# Fitting a helical minibinder to ribosomal protein bS16

The site on the small ribosomal subunit protein bS16 from Chloroflexota posed a problem of mixed chemistry. Arginines, glutamates and exposed loop backbone lay among prolines, leucines and aromatic rings, so a 65-residue binder had to present polar and nonpolar groups side by side.

Target sequence: MVRIRLRRTGLRHQPSYRIVVADIESPRDGKFLEIIGSYIPTTEPFSFEVKEDRVFEWMKNGALPSESVMKLFKSVGLLDRLERYKKGENLEVLLEEANKAYAERAAKIKA

Starting binder: SPEELDDLWDNFSYEFFKAMRKIAKKVSGKDRKKVKKLFKKLYIKLEKEYEKFEEEVLELLARNQ

Binding was never measured; all structures and outcomes here were computed. Each variant was built on the best design so far, called the reference, and compared with it. Changes always refer to the binder.

## 1. S13T and E51H

With S13T and E51H, predicted affinity increased, and both changes were kept. In the binder's first helix, S13 had grazed target Y17, whereas T13 packed against target P41, plausibly helped by its extra methyl group. Position 51, in the second helix, had no lasting contact before or after. Neither change was tested alone.

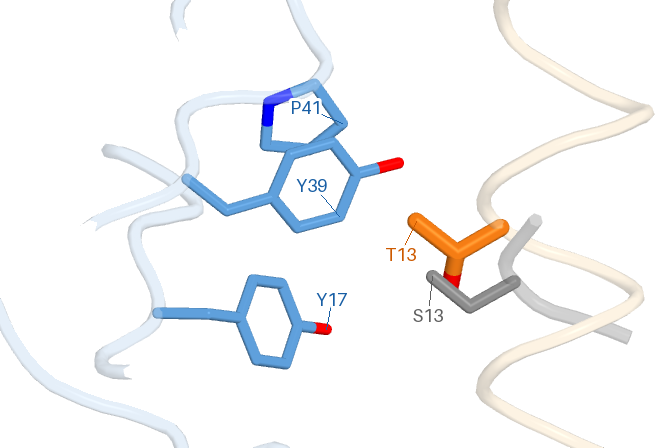
S13T near target Y17, Y39 and P41, with the old side chain gray, the new one orange and target residues blue. Here and below, any dashes link polar atoms that lie close in one sampled model; only those that persist from model to model count as bonds in the text.

## 2. N11T and Y43R

Predicted affinity after N11T and Y43R stood far below that of the reference. Binder N11 had hydrogen-bonded to target E67 and rested on S68, while binder Y43 had packed on target P15 and hydrogen-bonded to Y17. The variant could not be placed reliably, leaving its contacts unknown.

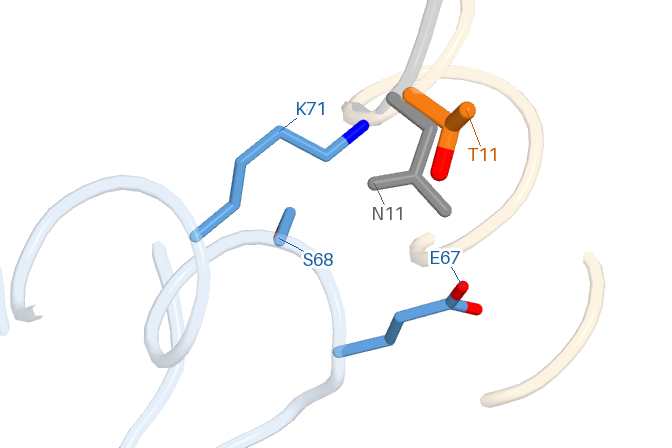
N11T, laid onto the earlier design's pose, near target E67, S68 and K71.

## 3. D7T and I44H

Modelling D7T and I44H suggested much poorer binding. Binder D7 had hydrogen-bonded to the side chain and backbone of target S68, despite the like charge of nearby E67; threonine merely brushed E67. Binder H44 kept contact with target H13 and bonded to the R12 backbone, but left P15. Either loss could have been responsible.

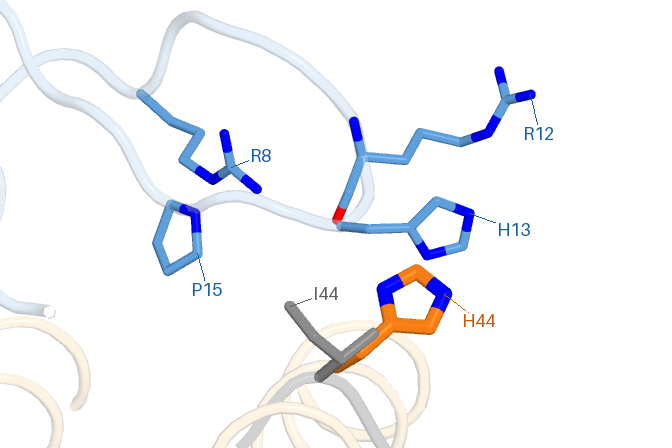
I44H near target R8, R12, H13 and P15.

## 4. D10Y and R21Y

D10Y with R21Y gave a binder predicted to be looser than the reference. Binder Y10 gave up a salt bridge to target R28 for contacts with L6, Y17 and S68. Binder R21 had hydrogen-bonded to the backbone of target P41 and T43 and lain against F46; tyrosine bonded to T42 and E44 instead and lost F46. The new contacts apparently did not compensate.

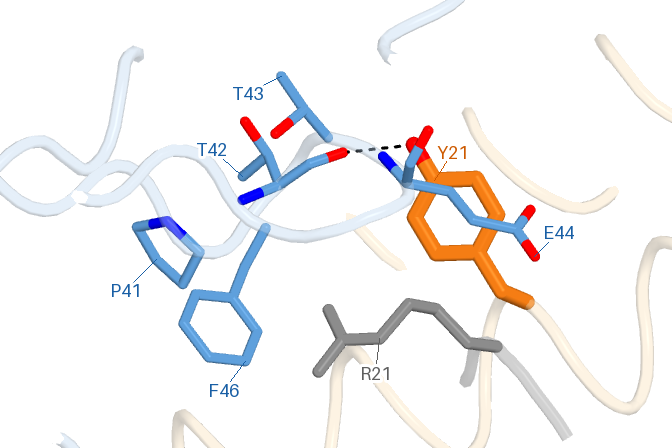
R21Y beside the target loop from P41 to F46.

## 5. N11D and Y14A

Following N11D and Y14A, computed affinity fell sharply, and no dependable pose emerged. Aspartate would put a negative charge where the binder's amide had bonded to target E67. Alanine would remove the ring that had covered target F46, K71 and L72. Both were plausible causes.

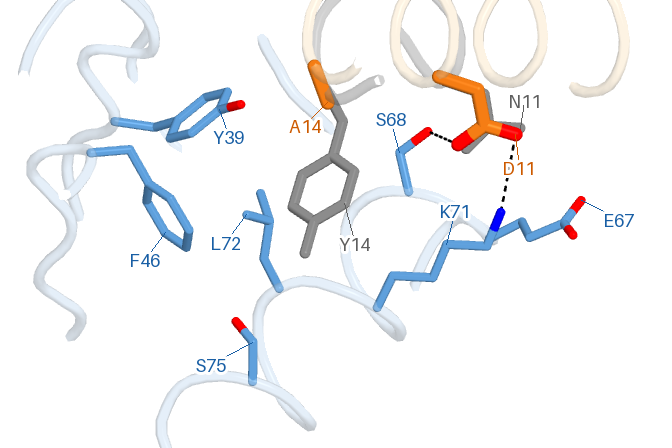
N11D and Y14A near target F46, E67, S68, K71 and L72.

## 6. N11Q

Predicted affinity after N11Q stood about level with the reference, which was retained. The longer amide preserved the hydrogen bond to target E67 and touched S68 and K71, although binder Y43 lost its bond to target Y17. Either amide seemed to serve.

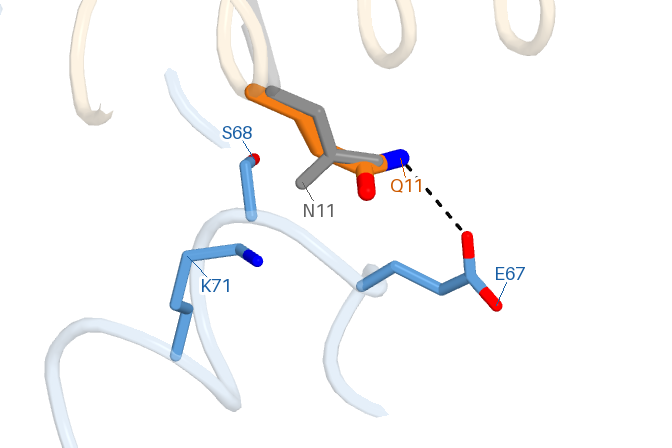
N11Q near target E67, S68 and K71.

## 7. F17L

Modelling F17L suggested essentially unchanged binding, and it was not kept. Leucine lay against target P41 and T42 as phenylalanine had, implying that this contact did not require an aromatic ring.

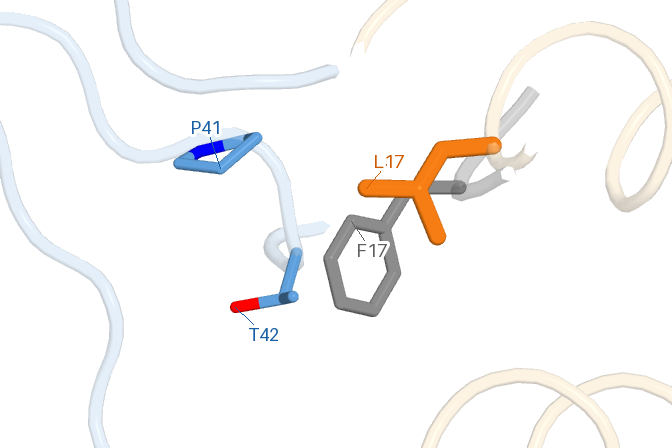
F17L near target P41 and T42.

## 8. E3W and D7H

The binder carrying E3W and D7H was predicted to be looser than the reference. Binder W3 stayed on target I24 and reached R5, but forfeited the salt bridge to R3. Binder H7 leaned on target S66 without the aspartate's hydrogen bonds to S68. Packing was apparently a poor exchange for these polar interactions.

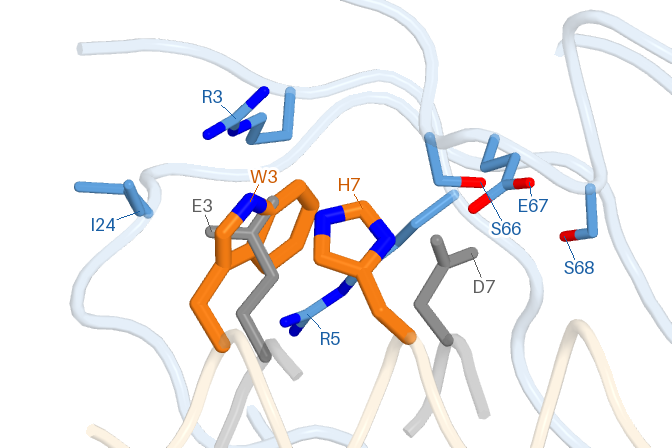
E3W and D7H near target R3, R5, I24, S66, E67 and S68.

## 9. E15D and E47P

Predicted affinity decreased following E15D and E47P. Binder D15 preserved the salt bridge to target K71, but P47 lost the one to target R8. Proline also lacks the backbone NH that a helix uses, making it the likelier, though unproven, cause.

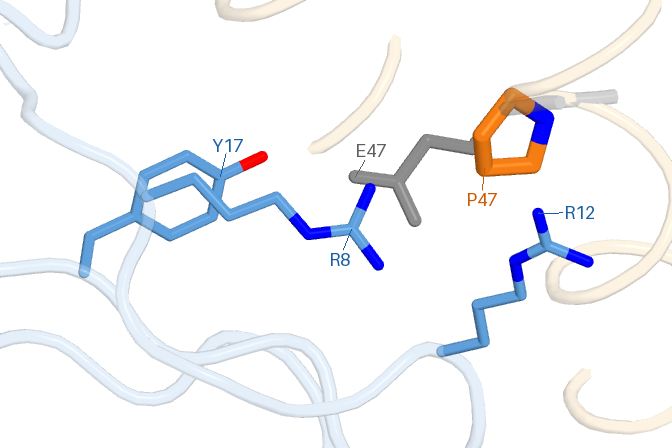
E47P near target R8, R12 and Y17.

## 10. Y14I

Computed affinity after Y14I stood above that of the reference, and the change was carried forward. Tyrosine had lain across target F46, K71 and L72; isoleucine kept L72 and engaged Y39 and S68 instead. The compact, branched hydrocarbon probably fitted better between the target's helix and strand.

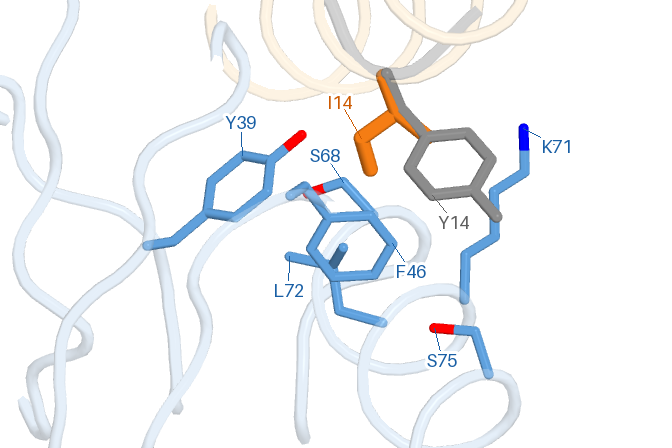
Y14I near target Y39, F46, S68, K71 and L72.

## 11. I14R and I44L

Modelling I14R and I44L suggested far poorer binding, with no trustworthy pose. Arginine would bring a charge to the largely nonpolar patch at target Y39 and L72, near the positive K71. Leucine was a milder replacement for binder I44, which had rested on target H13 and P15.

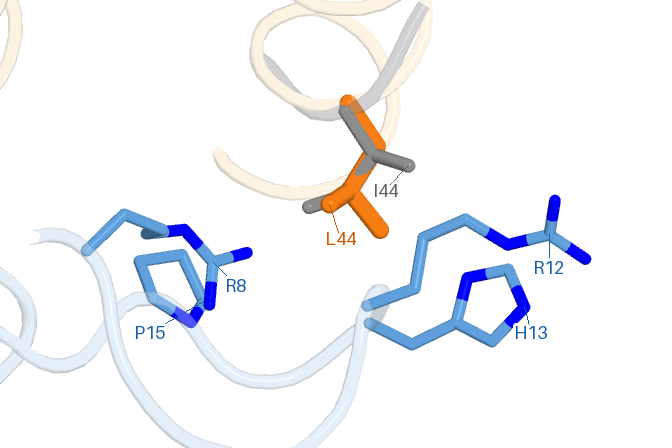
I44L, laid onto the earlier design's pose, near target R8, R12, H13 and P15.

## 12. D10M and I44L

D10M with I44L gave a predicted tighter binder, which became the reference. Binder M10 surrendered the salt bridge to target R28 but packed on Y17 as well as L6, a surface likely to suit a flexible nonpolar chain. Binder L44 kept isoleucine's contacts with target H13 and P15. The gain belonged to the pair, but leucine's acceptance here pointed to I14R as the trouble in variant 11.

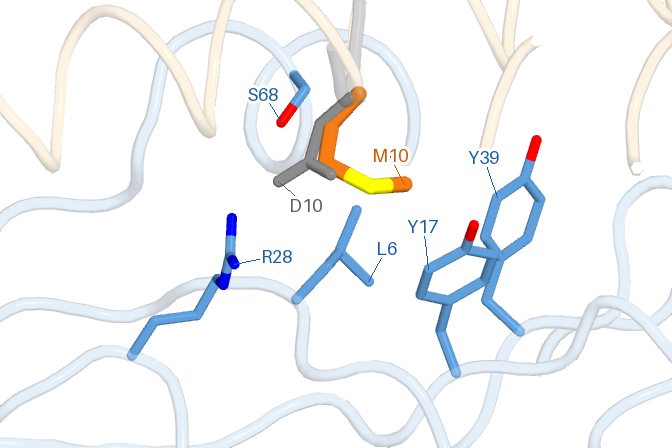
D10M near target L6, Y17, R28, Y39 and S68.

## 13. D6E

Predicted affinity was roughly maintained following D6E, and the reference stayed. The longer acid moved its salt bridge from target R28 to R5, seemingly an even trade between arginines.

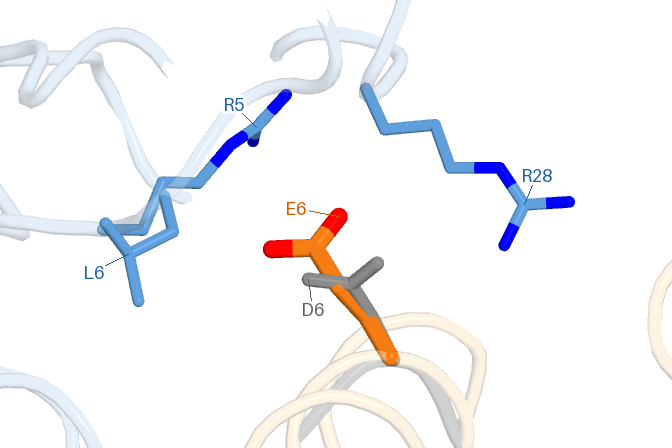
D6E near target R5, L6 and R28.

## 14. F17Y and K40S

Computed affinity after F17Y and K40S stood near that of the reference; neither was kept. The binder's new tyrosine still covered target P41 and T42. Binder S40 lost the lysine's packing on target P15 and its bond to the H13 backbone, suggesting that these were dispensable.

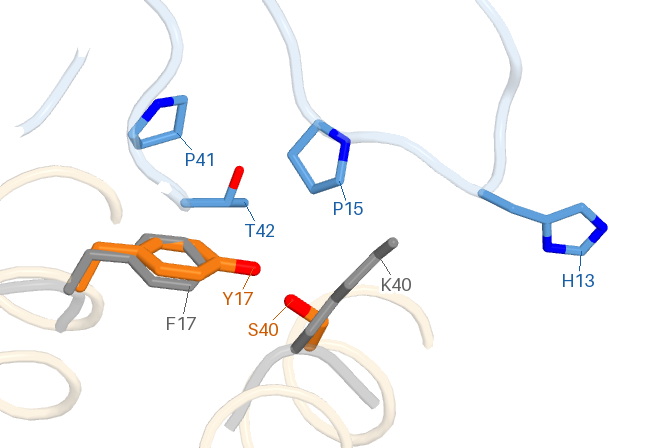
F17Y and K40S near target H13, P15, P41 and T42.

## 15. E15W

Modelling E15W suggested little change in binding, and it was not adopted. In this reference, binder E15 only skimmed target K71, and tryptophan found no stable partner.

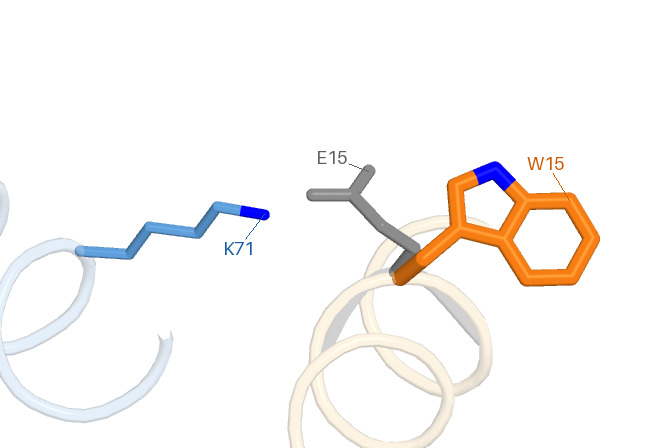
E15W near target K71.

## 16. R21L

R21L produced a binder predicted to be far looser than the reference. Arginine had donated hydrogen bonds to the backbone of target P41 and T43 while lying along E44 and F46. Leucine, shorter and without a side-chain donor, made no sustained contact. The loop's carbonyls probably needed arginine's reach and bonding geometry.

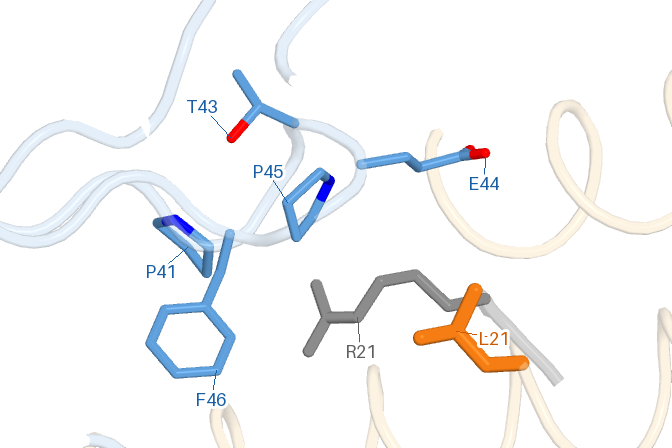
R21L near target P41, T43, E44, P45 and F46.

## 17. Y43M

Predicted affinity dropped steeply following Y43M. Methionine reproduced neither the packing on target P15 nor the hydrogen bond to target Y17, and binder D7 also lost hydrogen bonds. Tyrosine's combination of ring and hydroxyl appeared important, consistent with variant 2.

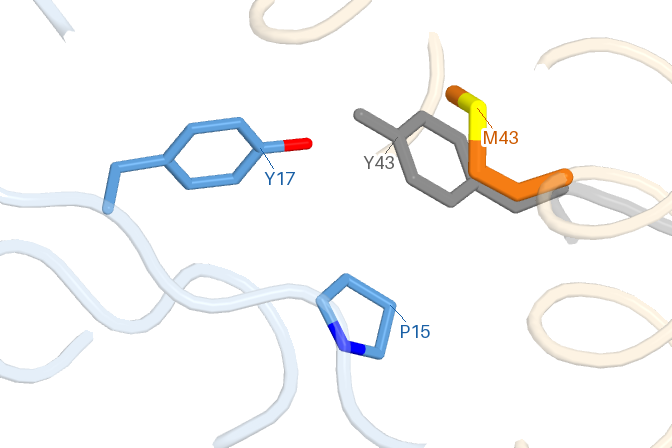
Y43M near target P15 and Y17.

## 18. E15L

Computed affinity after E15L stood about level with the reference, which remained. Leucine lost the glutamate's faint contact with target K71 and made no other. As with tryptophan, the position seemed peripheral.

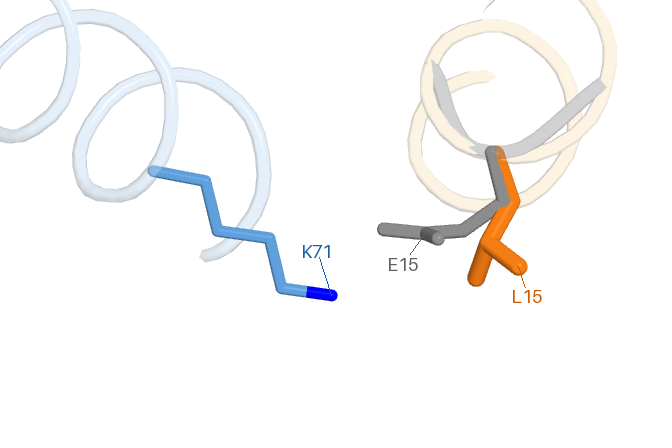
E15L near target K71.

## 19. I14V and F17L

Modelling I14V and F17L suggested much poorer binding. Binder L17 still met target P41 and T42, but V14 lost the contacts with target Y39, S68 and L72, and the binder shifted. Since F17L alone had been neutral in an earlier reference, valine's missing carbon was the likelier cause.

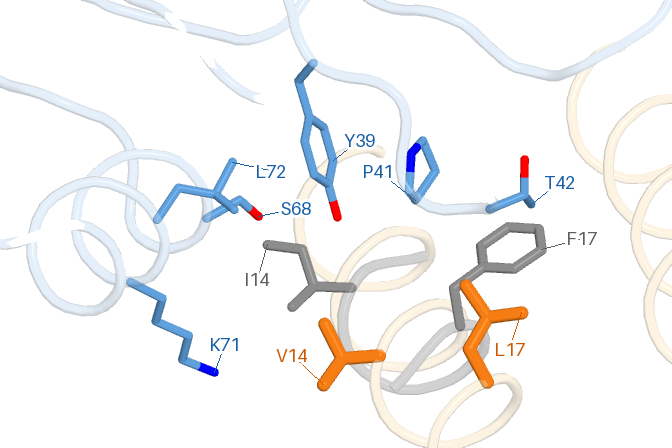
I14V and F17L near target Y39, P41, T42, S68, K71 and L72.

## What the predictions favored

The best design was variant 12, carrying D10M, S13T, Y14I, I44L and E51H. Its interface was modelled with confidence, and its predicted binding far exceeded that of the start.

Final binder: SPEELDDLWMNFTIEFFKAMRKIAKKVSGKDRKKVKKLFKKLYLKLEKEYHKFEEEVLELLARNQ

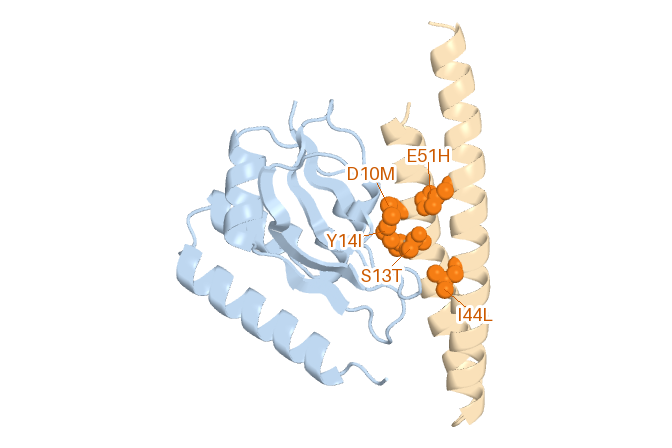
The final complex, with the target pale blue, the binder pale orange and side chains that differ from the start as orange spheres.

The clearest preferences were for binder I14 against target Y39 and L72, binder R21 on the backbone of target P41 and T43, and binder Y43 against target P15 and Y17. With less certainty, the predictions favored nonpolar M10 and L44 and the small T13 in the binder. Binder position 11 took either amide facing target E67, and position 17 accepted phenylalanine, leucine or tyrosine. Binder positions 6, 15 and 40 tolerated the changes tried.

On evidence from paired changes, the predictions also favored keeping binder D7 for hydrogen bonds to target S68, and binder E3 and E47 opposite target R3 and R8. They argued against replacing binder R21 or Y43 with a plain hydrophobic chain and, more tentatively, against a helical proline at 47 or a small or charged residue at 14.